# Side-chain edits in a minibinder against ribonuclease P protein

The target was the ribonuclease P protein component of *Lactobacillus helveticus*.

Target sequence: MRKSYRVKSEKDFQQVFESGNSVANRAFVIYKVEKPENKHFRVGISVGKKVGHTAVARNRLKRYIRAVIDEEKLEIDPQVDFLIITRPYARNFDMVKVRKNLLHALALAHIIEEMPDEVEEN

Starting minibinder sequence: DEDFRKRRNFARALARLGGAEVRESPDDEDDDSSWFEVTNVDLENPRIRRIKKAFDRFMREGPDAYYNEVFGPDGELKEQ

Predicted structure:
């Protein structure tokens, strides 16, 4: 994920927290702020020590989250800055669980559109 | 899950005080898909602003101290 897509400074991180809009499921909290002048979205990812006891575990979860964002890059609202805060429920999630729970939270936050259920084919 | 329950209790407190709009998933018996959404927080109200600050810090940092700033041991809002 390019650095231009990242919420970088503590000040920018805090601004998104203070927006007042948030969505939570058991695994993730999403904060967002509307940025009408953005040319593309920016995302901040937090995985705390309660979620992963080692740096290896925390970095693995960060990699999974970044992979989901990269997969959805064209569907994500370009006019937002948002934060993905990982909660202890996501400890030891594999990529399948990260994708399912994160997409659920992002759709609830209106960062992506809800997808209709795919038609069962053959 | 104590973490999700405390997060939801913060959201519900904001709504009961008329300081935010909160939407929640339907009541389900077992529920990895439970969620809530907080919008339109009334940051002009000092009590709402205080609770929202504690909520955000709890979301980010997670210490029970931020929850306990707002709630007593029985989960009821503290008087100001």

Every structure and binding outcome here was predicted by computation, and none was measured.

## 1. R7Q

The binder edit R7Q was predicted to be beneficial, and the variant became the incumbent. In the binder's first helix, R7 had hydrogen-bonded to the backbone of target N25 and R26, but it also lay against target V29 and the like-charged R87. Glutamine gave up those bonds and only grazed target A24, V29 and R87, while binder F4 gained contact with A24. Relief of charge repulsion probably outweighed the lost bonds.

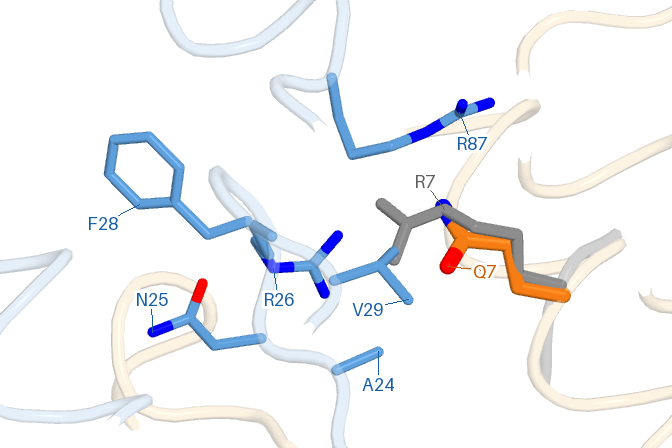
R7Q, with the old side chain in gray, the new one in orange, and target residues including N25, R26, V29 and R87 in blue. Throughout, dashed lines are the polar contacts of just the one model drawn; a bond that most other predictions lack is treated as absent in the text.

## 2. Q7M

Q7M was expected to help slightly and was carried forward. Methionine settled against target V29 and R87, which glutamine had scarcely reached, although binder F4 lost its contact with target A24. A flexible, nonpolar side chain plausibly suited the valine and the hydrocarbon stem of the arginine.

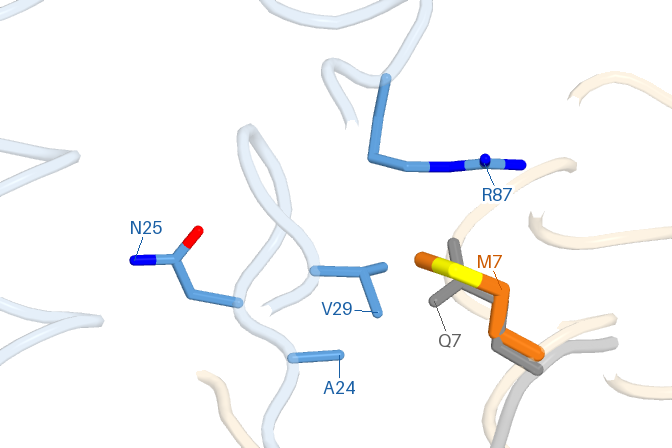
Q7M beside target A24, N25, V29 and R87.

## 3. E61D

E61D was predicted to be neutral, leaving the incumbent in place. In the binder's second helix, glutamate had hydrogen-bonded to target S46 and the G48 backbone. The shorter aspartate still touched G48 but bonded to the target K49 backbone instead, and binder D64 gained a salt bridge with target K50. The exchanges apparently balanced.

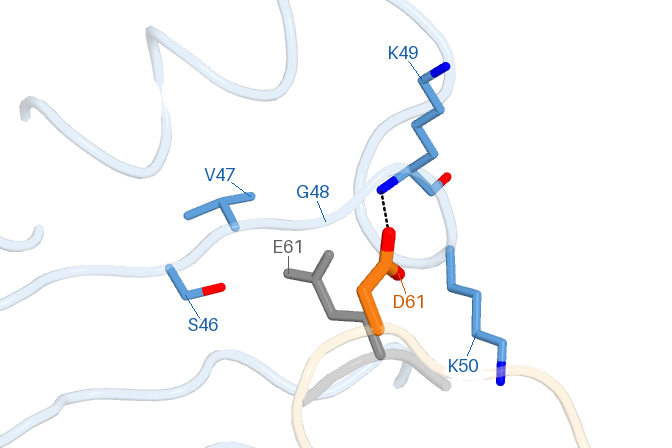
E61D with the target stretch from S46 to K50.

## 4. G62N

The predicted effect of G62N was negligible, and glycine stayed. This binder loop position kept its backbone hydrogen bond to target K50, while the new side chain leaned on K50 and bonded to target R87. Binder E61 lost its bond to the target G48 backbone, which may have offset the additions.

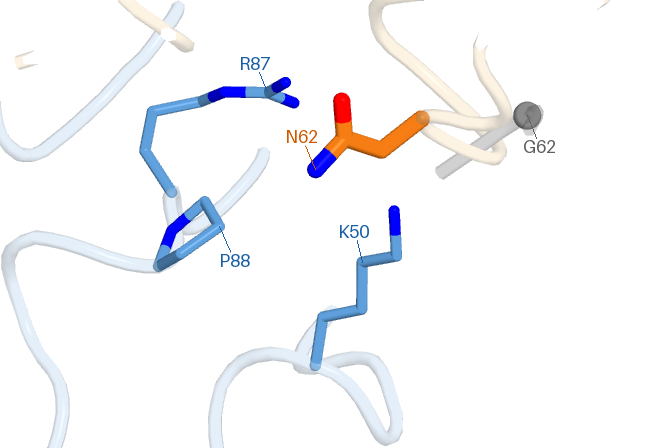
G62N near target K50, R87 and P88.

## 5. G62T

G62T was expected neither to help nor to hurt and was set aside. Threonine preserved the backbone bond to target K50, rested against K50 and P88, and hydrogen-bonded to target R87. Again binder E61 lost its bond to target G48. More contacts at one position did not ensure stronger predicted binding.

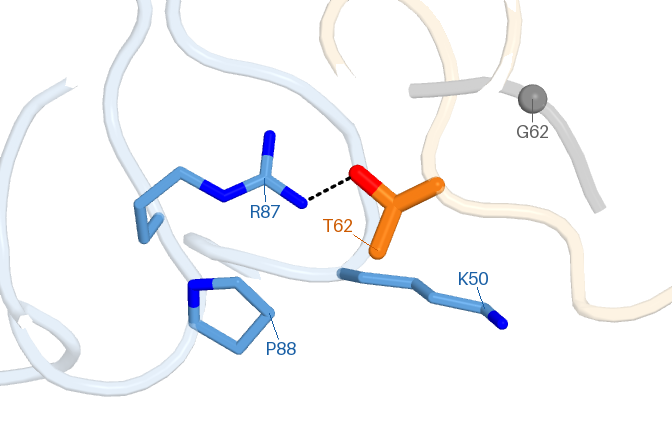
G62T near target K50, R87 and P88.

## 6. S34P

S34P was predicted to be neutral and was not kept. The loop serine had only brushed target A24, N25 and R26, whereas proline sat against R26. A backbone hydrogen bond to that arginine passed from binder D31 to D32, which lost its bond to target Y89. The loop seemed to trade one arrangement for a comparable one.

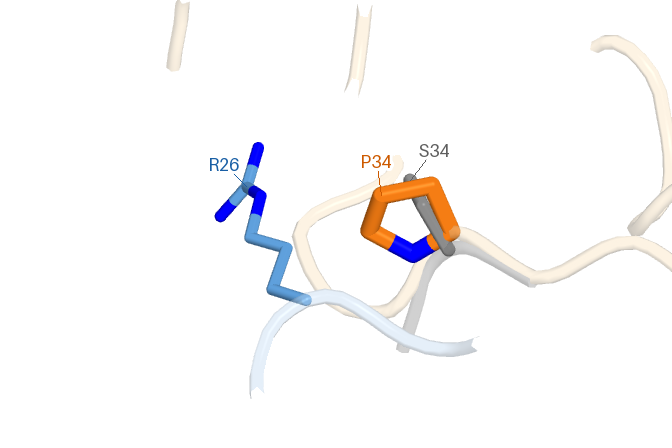
S34P beside target R26.

## 7. R60L

R60L had no appreciable predicted effect, so the incumbent stood. From the second helix, arginine had formed a salt bridge with target E10 and lain against target F13 and F17. Leucine retained only the F17 contact. Either the salt bridge contributed little, or new contacts from binder N40 and V41 to target N21 and G20 compensated.

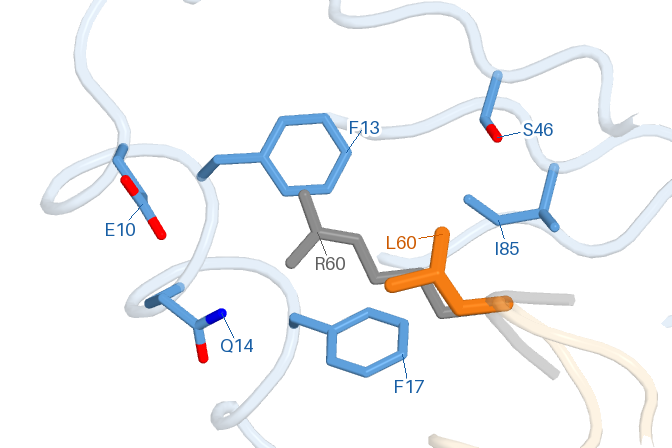
R60L among target E10, F13, Q14 and F17.

## 8. V38S

V38S was predicted to be strongly deleterious and was rejected. Valine, in the binder's second strand, had paired backbone to backbone with target S22. With serine, the binder could not be placed reliably on the target, so no new contacts could explain the result. Serine has the same backbone groups, which suggested that valine's hydrophobic, β-branched side chain had supported the strand or the fold behind it.

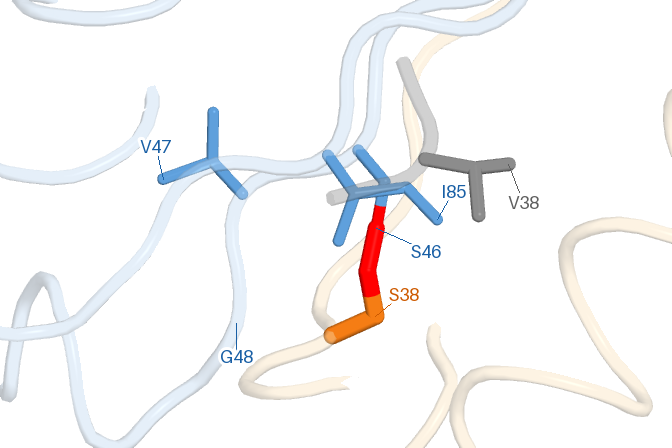
V38S, with the old binder laid onto the new pose, and target S46, V47, G48 and I85.

## 9. W35Y

For W35Y the prediction was neutral, and tryptophan remained. From its loop, tryptophan had covered target N25, H104 and L108. The smaller tyrosine reached only N25 and L108, while binder D32 gained a salt bridge with target K100. The H104 contact appeared replaceable.

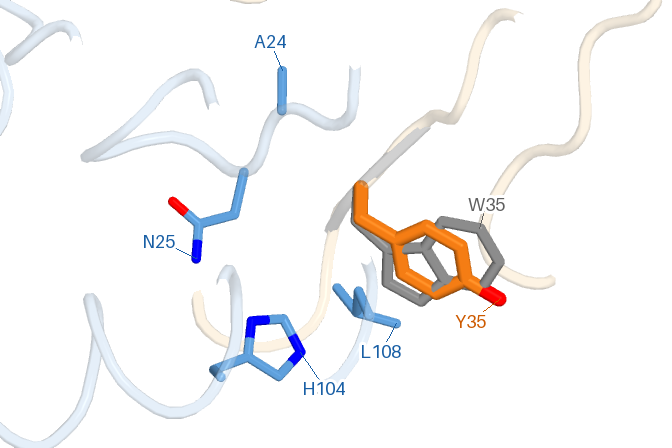
W35Y with target A24, N25, H104 and L108.

## 10. D56S

The predicted effect of D56S was negative, and the edit was discarded. Aspartate in the second helix had nestled against target F17 and Y31 and hydrogen-bonded to Y31. Serine kept that bond and the F17 contact but no longer fitted against the tyrosine, so its shorter reach was a likely cause. Nearby, binder K52 moved its hydrogen bond from the backbone of target F17 to that of S19.

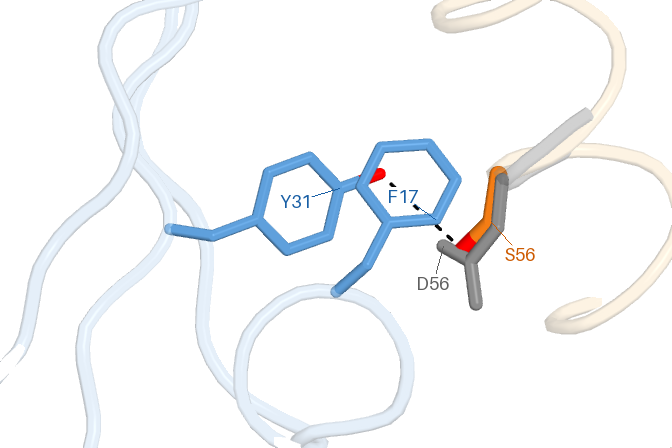
D56S beside target F17 and Y31.

## 11. T39A

T39A was expected to make little difference and was not adopted. Threonine in the second strand had rested on target N21, which alanine hardly reached. Binder N40 gained a backbone hydrogen bond to N21, and binder E29 a salt bridge with target R26, perhaps covering a small loss.

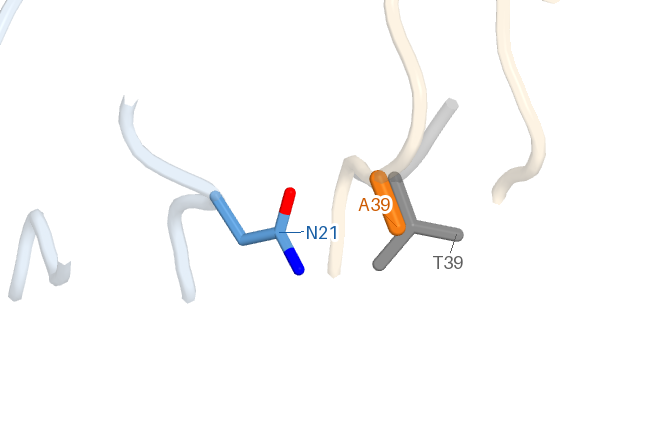
T39A beside target N21.

## 12. V41T/R60F/G62N

Together, V41T/R60F/G62N were predicted to be neutral, and none was retained. Binder T41 bonded to the target G20 backbone, where valine had made no steady contact. Binder F60 gave up the salt bridge with target E10 but spread across target F13, F17, S46 and I85, and binder N62 engaged target K50, R87 and P88. Hydrogen bonds from binder D32, K52 and E61 disappeared, possibly cancelling these gains.

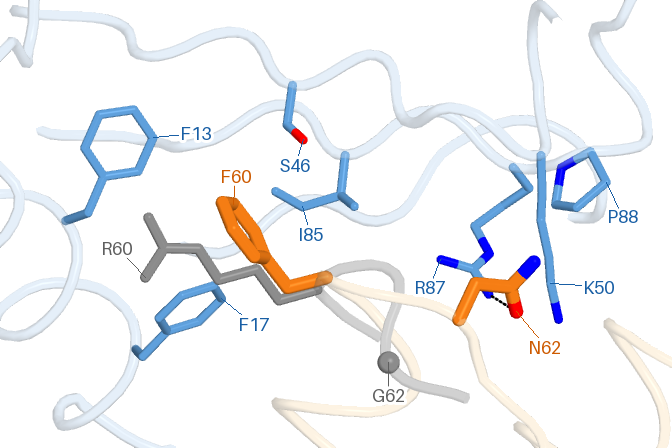
R60F and G62N with target F13, F17, S46, K50, I85, R87 and P88.

## 13. D56N

D56N was predicted to be neutral, so aspartate stayed. Asparagine preserved the fit against target F17 and Y31 and the hydrogen bond to Y31. It also bonded to the F17 backbone, as binder K52 ceased to do so. Beside D56S, this suggested that size and hydrogen bonding mattered more here than charge.

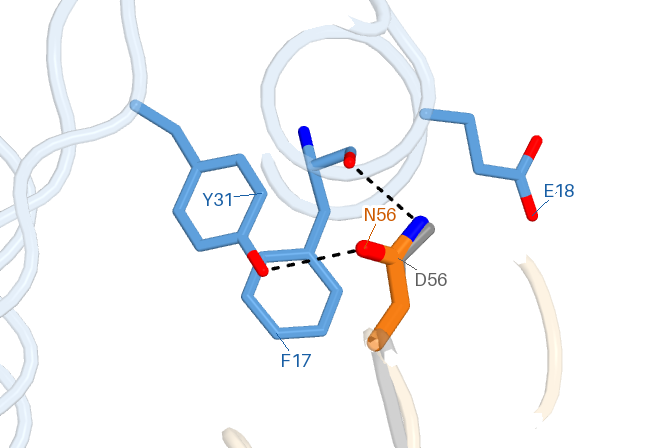
D56N with target F17, E18 and Y31.

## 14. D31Q/F36I/M59F

D31Q/F36I/M59F was expected to hurt, and the incumbent was unchanged. Binder Q31 lost aspartate's salt bridge with target R26 but bonded to target Y89. Binder I36 maintained backbone pairing with target A24 without phenylalanine's close fit against it. Binder F59 kept methionine's contacts with target V29 and Y31 and its backbone bond to R87, and also pressed against that arginine. Lost charge pairing, poorer strand packing or added bulk could each have been responsible, as no variant separated them.

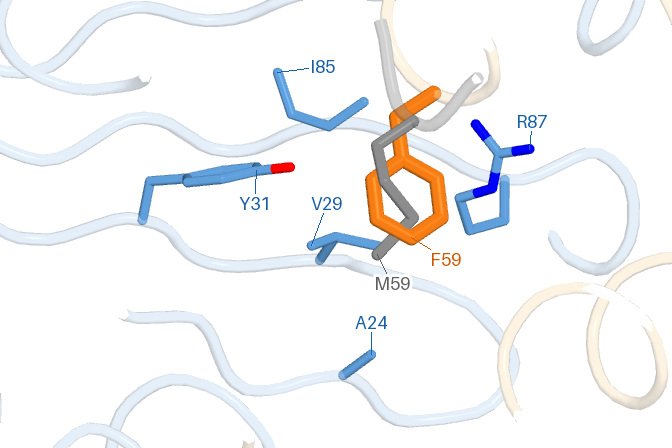
M59F among target A24, V29, Y31, I85 and R87.

## 15. D32E/T39R/G62T

D32E/T39R/G62T had a slightly positive predicted effect, and all three edits entered the incumbent. Binder E32 lost aspartate's hydrogen bond to target Y89, while R39 lay against target N21 as threonine had. Binder T62 added contacts with target K50, R87 and P88, and binder N40 gained a backbone bond to target N21. G62T alone had produced these same additions and been neutral, so the contacts did not explain the gain, and no single edit could be credited.

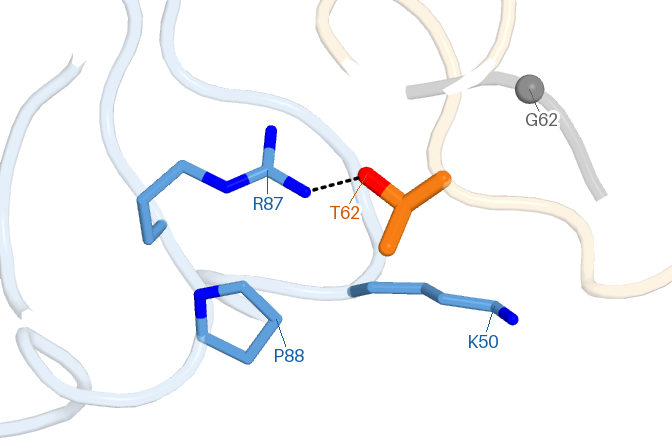
G62T beside target K50, R87 and P88.

## 16. W35M

W35M was predicted to be neutral and was not carried forward. Of tryptophan's partners, target N25, H104 and L108, methionine kept only L108, while neighboring binder E32 and S34 picked up contacts with target K100 and R26. As with tyrosine, a hydrophobic group reaching the leucine seemed sufficient.

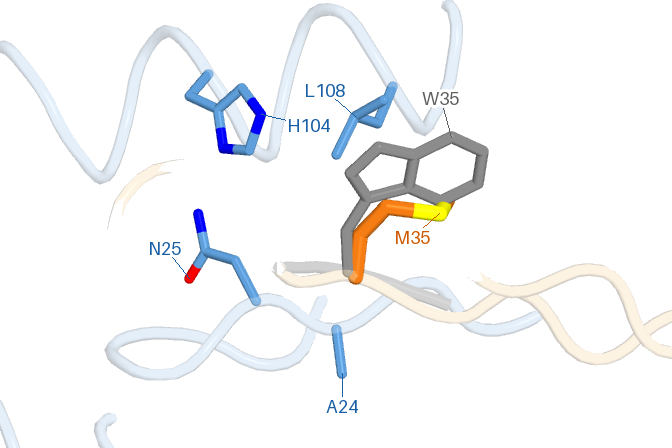
W35M with target A24, N25, H104 and L108.

## 17. F4L

F4L was expected to leave binding about the same, and phenylalanine was kept. Its ring, on the first helix, had lain against target N25 and R26, whereas leucine made no persistent target contact. Binder D1, M7 and D31 also lost interactions, while binder E32 gained a hydrogen bond and close contact with target Y89. The contacts did not clearly explain why these losses cost so little.

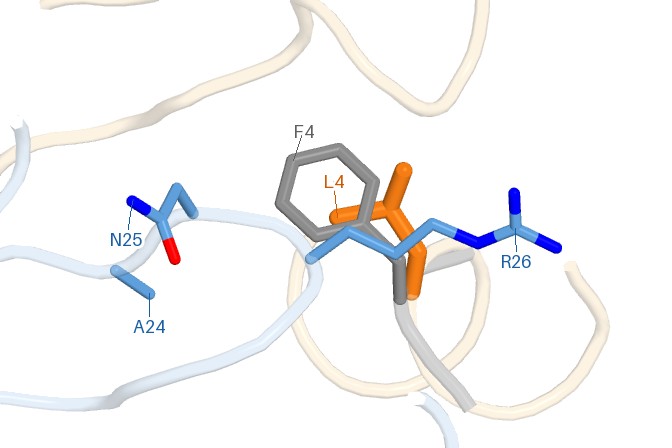
F4L near target A24, N25 and R26.

## The resulting design

The best design was variant 15, which carried R7M/D32E/T39R/G62T relative to the start. Its predicted improvement over the starting design was large, and its interface was modelled with confidence.

Final sequence: DEDFRKMRNFARALARLGGAEVRESPDDEDDESSWFEVRNVDLENPRIRRIKKAFDRFMRETPDAYYNEVFGPDGELKEQ

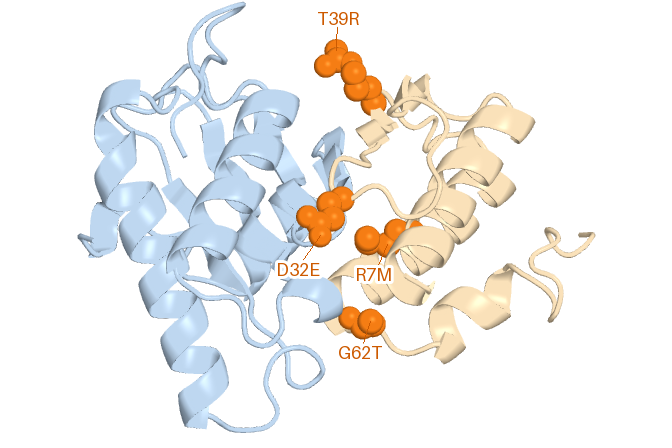
The final complex, with the target in pale blue, the binder in pale orange, and side chains that differ from the start as orange spheres.

## What the predictions favored

The predictions favored a binder strand paired with the target backbone, through F36 to target A24 and V38 to target S22. Valine at binder position 38 was worth preserving, since serine there caused the largest setback. At binder position 7, beside target V29 and R87, they preferred an uncharged side chain to arginine, with methionine slightly ahead of glutamine. At position 56 they favored a polar side chain long enough to fit against target Y31 while bonding to it: aspartate or asparagine, rather than serine.

Other binder positions were more permissive. Position 35 accepted tryptophan, tyrosine or methionine against target L108, and position 60 accepted arginine, leucine or phenylalanine against target F17. Single edits at 4, 34, 39, 61 and 62 changed little, and T62 appeared in an improved design only alongside E32 and R39. The predictions argued against a positive charge beside target R87, serine at binder positions 38 or 56, and the combination D31Q/F36I/M59F.